# Antibody swaps against the RelE/StbE replicon stabilization toxin

The target was the RelE/StbE replicon stabilization toxin from Gammaproteobacteria.

Target sequence: MRDYKLTKQAFKVLKLLVKNDPKVAKKIKNIINNLRNDSITGESLQGYRQFKKIRAGKYRLIYTYQEEILLIAIIEKRETVYQTFAHLAKCTNFLEK

Starting Fv, numbered sequentially along each chain: VH: EVQLVQSGAEVKKPGESLKISCKGSGYTFTDNRIAWVRQMPGKGLEWMGMIDPFLDIIRYSPSFQGQVTISADKSITTAYLQWSSLKASDTAMYYCARKPRVDDGAIHYWGQGTLVTVSS VL: DIVMTQTPLSSPVTLGQPASISCRSSQSLYSGLINIYFSWLQQRPGQPPRLLIYKGSTRASGVPDRFSGSGAGTDFTLKISRVEAEDVGVYYCMQAVRLPETFGGGTKVEIK

Structure prediction before any mutation:
């Protein structure tokens, strides 16, 4: 079972959801654990094939595997997740943003 | 100010149980991981394992899997390291260490250490 | 497990002179999208370890600029430009790219 890491963006959103929408936060935490043990998988992301997306209600998770680590790159609303990802992917290191 | 305060030194005999503690303050406990690091007398550092109270995850180094139990009590912001049956070879200094959830791979904060002495 | 090999094991140094410590990992620590999770720690006699350098070359808060880290891949170096009496202790490299996290065997810096 893999370890996991969250980017600053992903952690900020998840922490806000723990406060404001605990049902969705719990769903996202369960999705992360299921991704860590390979019991679920998302769909490949067009144009960025090493990344995958998976749904959590109104939210989408974009994630990848680096070494033996599950990296949760973005947690964002469905409407803006691709735009946010494309912007961050073109700038600099995701973990430093 | 971030602080990790560990329980005091222990003198034990082989076969006895022991639970040592690491109380964190000055930060949000569930936003951070606690690692345990062993240092045997005159030797280097060994990563034993960690607990992630955000997702309730516990991970052990293969060398320590089944040898110790790592746990936490979120209500008192305290992590624990526990042996069911101590051996003389468990004589060491034990450090707890804090890693933030946005992990940069480093251990920024260390407890003062707990010396455990196991002798007949 | 990633083995971290430090050299030298002991580094006696004249006060005010430079010191250099090497660390080699058994596997590349390049992570692609993730920062290099490589650190240097200092342990003064009778004290817990203290972070000196992380991300390969970033000094931790409060660490004097006489400490510098460099390297990539499998080879990393810690340099102390002018050793002071307070620099006596054991220095460890550490990787956190893969579990278990692992440390080098340590390098003892002492004044001769």
């Amino acid at each position: 079972m893999r370890d996991y890491k969250l980017t600053k963006q992903a952690f900020k959103v998840l922490k806000l959801l723990v406060k404001n929408d605990p049902k969705v936060a719990k769903k996202i935490k369960n999705i992360i654990n299921n991704l860590r043990n390979d019991s679920i998988t998302g769909e490949s992301l067009q144009g960025y094939r090493q990344f995958k997306k998976i749904r959590a209600g109104k939210y989408r998770l974009i994630y990848t595997y680096q070494e033996e680590i599950l990296l949760i790159a973005i947690i964002e609303k469905r409407e803006t997740v691709y735009q946010t990802f494309a912007h961050l992917a073109k700038c600099t290191n995701f973990l430093e943003k | 100010e971030v602080q990790l305060v560990q329980s005091g030194a222990e003198v034990k005999k082989p076969g006895e149980s022991l639970k040592i503690s690491c109380k964190g303050s000055g930060y949000t406990f569930t936003d951070n991981r606690i690692a345990w690091v062993r240092q045997m007398p005159g030797k280097g550092l060994e990563w034993m394992g960690m607990i992630d109270p955000f997702l309730d995850i516990i991970r052990y180094s293969p060398s320590f899997q089944g040898q110790v139990t790592i746990s936490a009590d979120k209500s008192i912001t305290t992590a624990y390291l526990q042996w069911s049956s101590l051996k003389a070879s468990d004589t060491a200094m034990y450090y707890c260490a804090r890693k933030p959830r946005v992990d940069d791979g480093a251990i920024h904060y260390w407890g003062q250490g707990t010396l455990v002495t196991v002798s007949s | 497990d990633i083995v971290m090999t430090q050299t030298p094991l002991s580094s006696p140094v004249t006060l005010g002179q430079p010191a250099s410590i090497s660390c080699r990992s058994s596997q590349s620590l390049y992570s692609g999208l993730i920062n290099i999770y490589f650190s240097w720690l200092q342990q003064r006699p009778g004290q817990p370890p203290r972070l000196l350098i992380y991300k390969g070359s970033t000094r931790a808060s409060g660490v004097p600029d006489r400490f510098s880290g460099s390297g990539a891949g499998t080879d990393f170096t810690l340099k102390i430009s002018r050793v002071e009496a307070e620099d006596v202790g054991v220095y460890y490299c550490m990787q956190a790219v893969r579990l278990p996290e692992t440390f080098g065997g340590g390098t003892k810096v002492e004044i001769k």

All structures and binding outcomes here were predicted rather than measured.

## The light-chain loops and the target's strands

The first candidate, light-chain A96S, improved the modelled interface and replaced the start as the reference, the design to beat. Alanine had no stable contact, whereas serine made a backbone hydrogen bond to target K5, and light-chain V97 lost target E67. A backbone bond suggests an effect on how the loop sat.

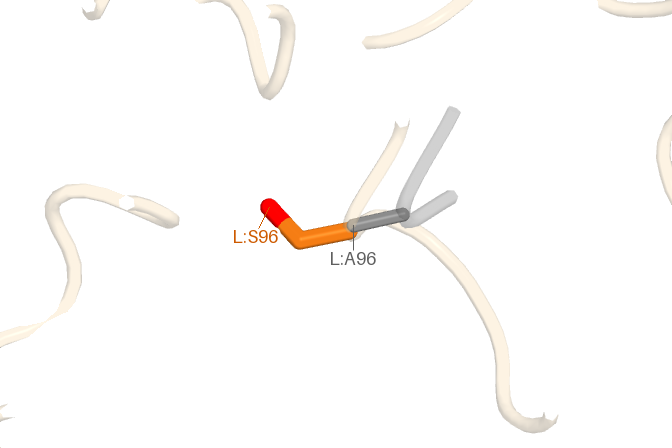
Light-chain A96S, with the old side chain gray and the new one orange; target residues, otherwise blue, are too distant to appear. The close-ups each come from a single predicted structure, whose polar contacts are dashed; some don't hold up in repeat predictions, and the text doesn't count them.

Combining heavy-chain R33S, R59S and V102I with light-chain R98Y was expected to hurt, and the set was dropped. Heavy-chain S59 hydrogen-bonded to target R36 and the isoleucine reached target F11, but salt bridges to target D3 and E68 disappeared and the antibody shifted. Losing those charge pairs may have outweighed the gains, though no swap was isolated.

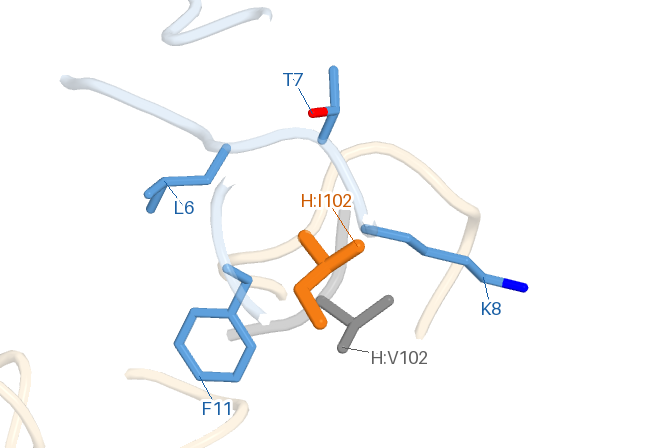
Heavy-chain V102I beside target L6, T7, K8 and F11.

With light-chain S31F and G32I in CDR-L1, the modelled interface improved greatly, giving a new reference. Both old residues had only grazed the target. The phenylalanine lay against target K5, Q66, I69 and L71, while the isoleucine met target F94 and Q66, with a backbone hydrogen bond to the latter. Light-chain Y30 gained a similar bond. Together, the larger side chains probably buried nonpolar surface that serine and glycine had left open.

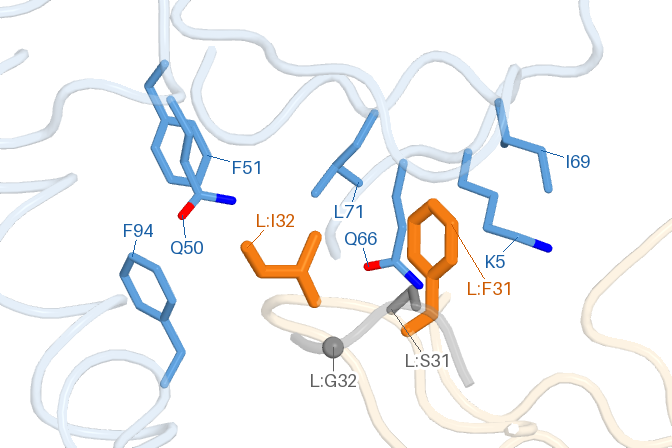
Light-chain S31F and G32I among target K5, Q66, I69, L71 and F94.

Light-chain I32G plus L99A made the modelled interface deteriorate, so neither was kept. Glycine retained the backbone bond to target Q66 but gave up packing there and against target F94. Alanine traded packing for a backbone bond at target D3. The antibody also moved, breaking the salt bridge from heavy-chain R33 to target D3, so several losses could have contributed.

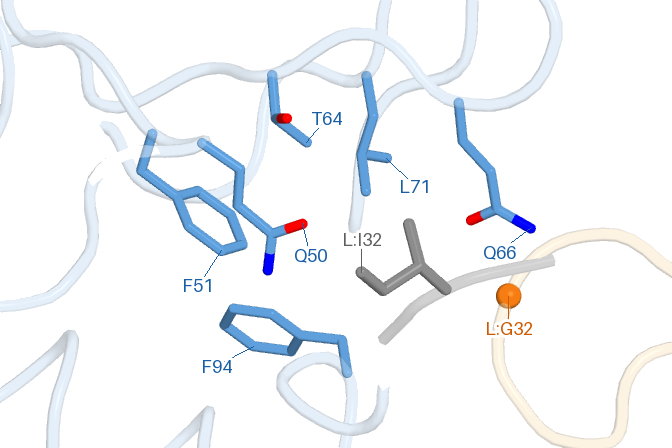
Light-chain I32G near target F51, Q66, L71 and F94.

Light-chain F31M was expected to make little difference, and phenylalanine stayed. Methionine covered target K5, Q66 and I69, though not L71, suggesting that nonpolar bulk mattered more here than an aromatic ring.

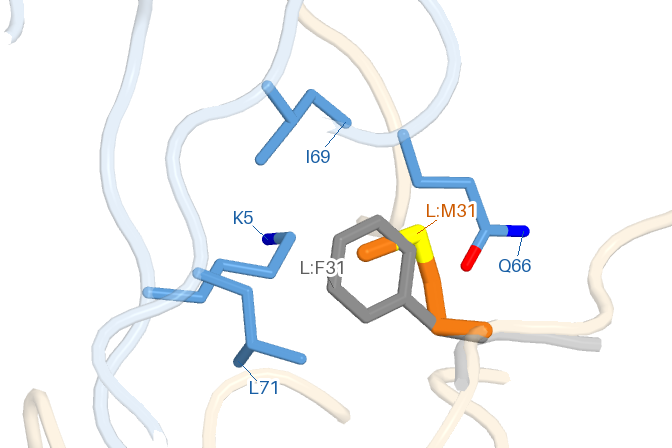
Light-chain F31M against target K5, Q66, I69 and L71.

## Charges near the target's N-terminus

Pairing heavy-chain R33F with light-chain Y37E left the modelled interface about level and the reference unchanged. Phenylalanine lost the salt bridge to target D3 and only brushed Y4, while glutamate replaced tyrosine's packing against target K5 with a salt bridge. One charge pair may have compensated for the other.

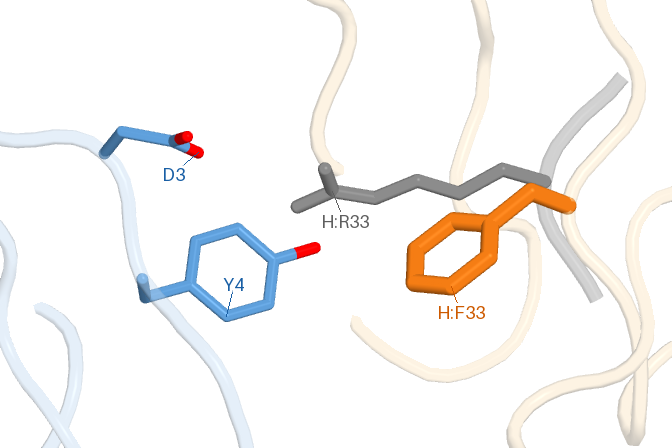
Heavy-chain R33F beside target D3 and Y4.

On its own, heavy-chain R33Q was expected to hurt badly and was discarded. Glutamine hydrogen-bonded to target Y4 but could not pair charges with D3. Heavy-chain R101 also lost target Y4, and light-chain I34 lost target L71. The missing salt bridge plausibly cost more here because no new one offset it.

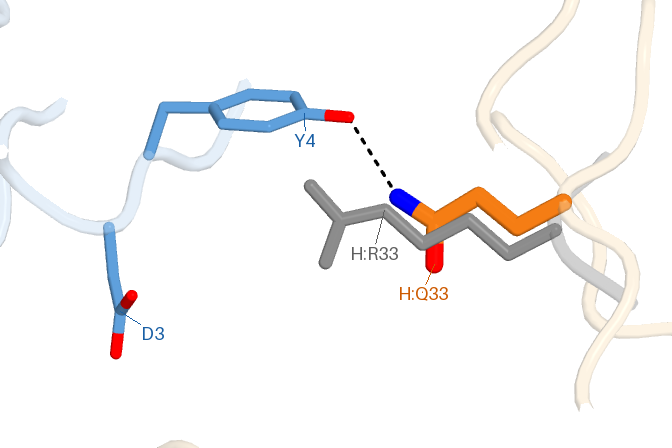
Heavy-chain R33Q beside target D3 and Y4.

## The target's helices and neighbouring strands

The modelled interface improved with heavy-chain F54L and V102P plus light-chain L33F, and all three entered the reference. Light-chain F33 kept leucine's contacts with target F51, L71, L88 and F94 and extended to A73, F85 and T92. The proline met target K8 and F11 as valine had, while heavy-chain L54 made only glancing contacts where its predecessor had rested on target L14, V18 and K29. Fuller packing of the hydrophobic pocket around light-chain F33 is a reasonable explanation, but that swap was never tested alone.

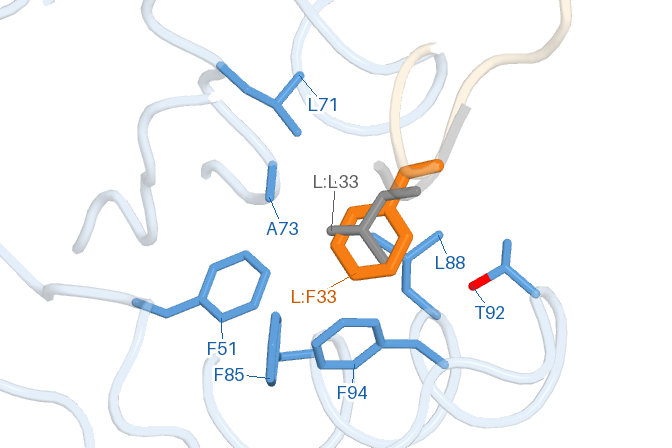
Light-chain L33F among target F51, L71, A73, F85, L88, T92 and F94.

Heavy-chain R33Q returned alongside light-chain I34L, and the modelled interface deteriorated. Leucine kept target K5 and added T7, but the salt bridge to target D3 went again, as did the hydrogen bond from heavy-chain R101 to target Y4. This resembled R33Q alone, making glutamine the likelier cause. Neither swap was retained.

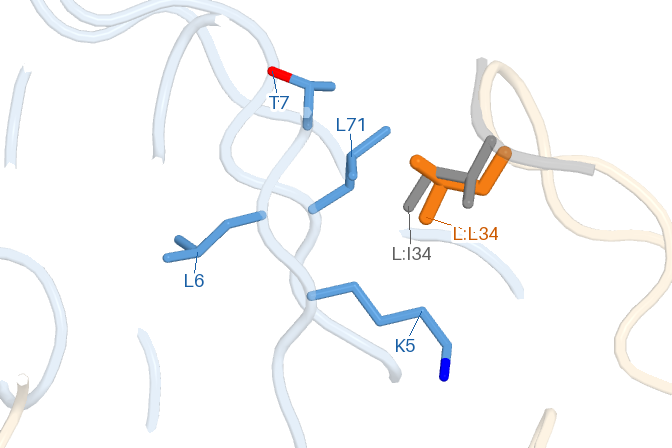
Light-chain I34L near target K5, L6, T7 and L71.

Light-chain V97F in CDR-L3 was predicted to be roughly neutral, so the reference stood. The backbone bond to target K5 persisted and the ring reached target E67 and I69, yet the extra contact brought no clear benefit.

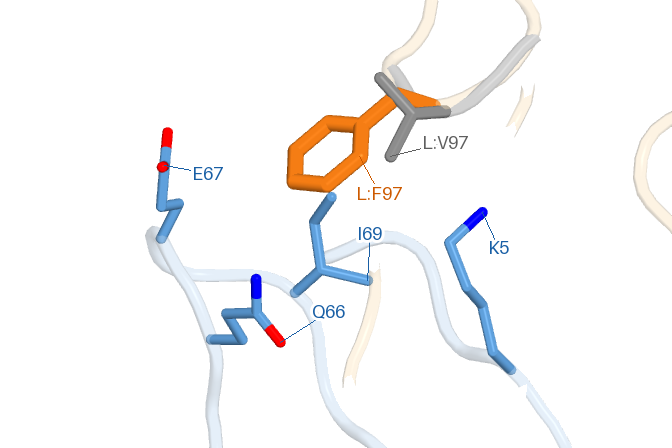
Light-chain V97F beside target K5, Q66, E67 and I69.

Light-chain T58D in CDR-L2 left the modelled interface essentially unchanged and was not adopted. Neither residue engaged the target consistently, which probably left the new charge little to act on.

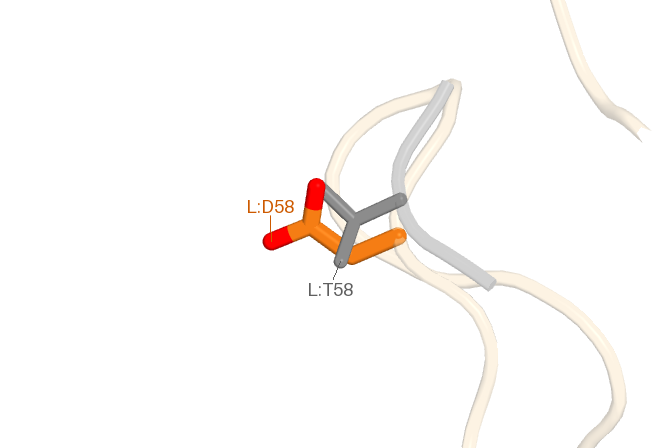
Light-chain T58D, with no target residue near enough to draw.

## Across the heavy-chain and light-chain loops

The next candidate carried heavy-chain I57D, R59F and P102Y with light-chain F31K; its modelled interface deteriorated sharply, and it was rejected. Aspartate exchanged packing against target Y4 and R36 for a salt bridge to R36. Heavy-chain F59 lost arginine's bond to the target M1 backbone, and the tyrosine kept target K8 and F11. Light-chain K31 merely skimmed target Q66, and both its neighbours lost their backbone bonds to that residue. A charge probably suited this largely nonpolar patch poorly, though the other swaps may share the blame.

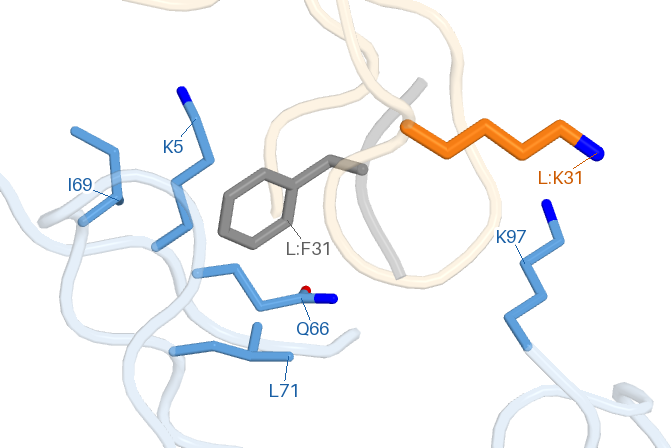
Light-chain F31K near target K5, Q66, I69 and L71.

Heavy-chain G105D with light-chain I34L, N35G and V97F was expected to help, and this candidate became the reference. The leucine added target T7 and L71 to its K5 contact, and the phenylalanine again reached target E67 and I69. The other two positions had no lasting contact before or after. Since V97F alone had been neutral, the gain may have come from combined packing or altered loop shape; the contacts cannot settle which.

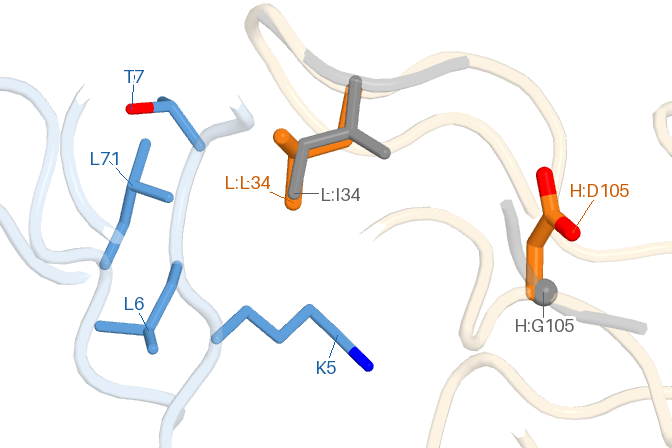
Light-chain I34L and heavy-chain G105D, shown with target K5, L6, T7 and L71.

Light-chain Y37E and L99N together were expected neither to help nor to hurt, and were left out. Glutamate again formed a salt bridge with target K5, while asparagine lost most of leucine's contact with target D3. The effects may have cancelled.

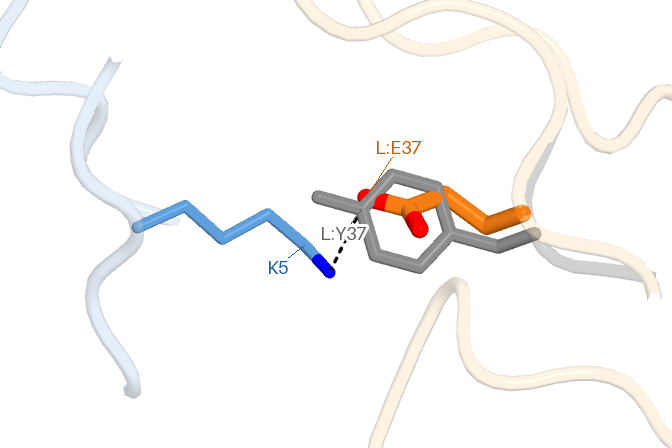
Light-chain Y37E beside target K5.

The single swap light-chain I32D made the modelled interface deteriorate, so isoleucine stayed. Aspartate kept the backbone bond to target Q66 but lost F94, and neighbouring light-chain F33 lost target A73 and F85. As with glycine earlier, the backbone bond apparently could not substitute for a hydrophobic side chain.

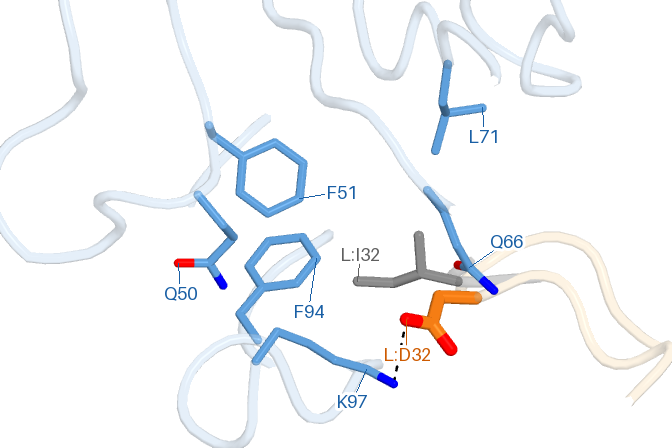
Light-chain I32D near target F51, Q66, L71 and F94.

With heavy-chain L54F and light-chain F31M, the modelled interface held steady, as did the reference. The phenylalanine added target F11 and L14 and a backbone bond to target K29, while methionine preserved the contacts with target K5, Q66, I69 and L71. Each position seemed to tolerate either of its hydrophobic options.

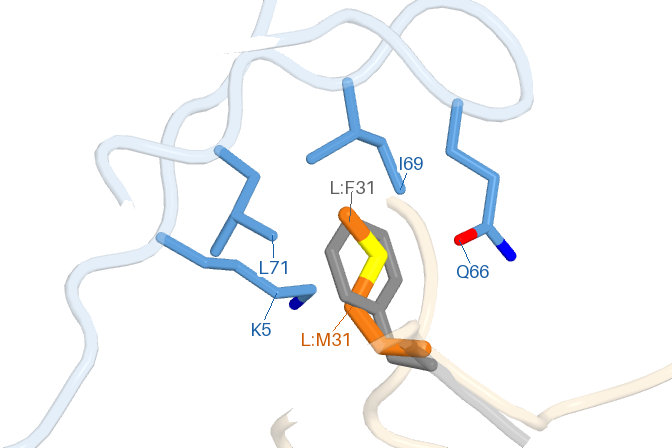
Light-chain F31M among target K5, Q66, I69 and L71.

## The whole interface

The best design carried heavy-chain F54L, V102P and G105D with light-chain S31F, G32I, L33F, I34L, N35G, A96S and V97F. Its interface was confidently modelled and greatly improved over the start.

Final sequence: VH: EVQLVQSGAEVKKPGESLKISCKGSGYTFTDNRIAWVRQMPGKGLEWMGMIDPLLDIIRYSPSFQGQVTISADKSITTAYLQWSSLKASDTAMYYCARKPRPDDDAIHYWGQGTLVTVSS VL: DIVMTQTPLSSPVTLGQPASISCRSSQSLYFIFLGIYFSWLQQRPGQPPRLLIYKGSTRASGVPDRFSGSGAGTDFTLKISRVEAEDVGVYYCMQSFRLPETFGGGTKVEIK

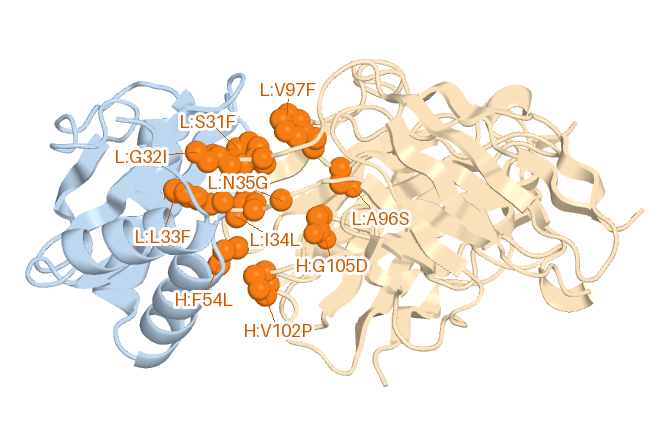
The final complex, with the target pale blue, the antibody pale orange and changed side chains as orange spheres.

The predictions favored a hydrophobic run in light-chain CDR-L1: phenylalanine or methionine at 31 over target I69, isoleucine at 32 against target F94, and backbone bonds to target Q66. Light-chain F33 in the pocket around target F51, F85 and L88, and light-chain L34 beside target T7, were favored only as parts of combinations.

On the heavy chain, they favored R33 opposite target D3. Heavy-chain D31, D52 and L55, which contacted target K15 or Y4, were never varied. The predictions argued against removing heavy-chain R33's charge without compensation, and against tiny or charged residues at light-chain 31 and 32.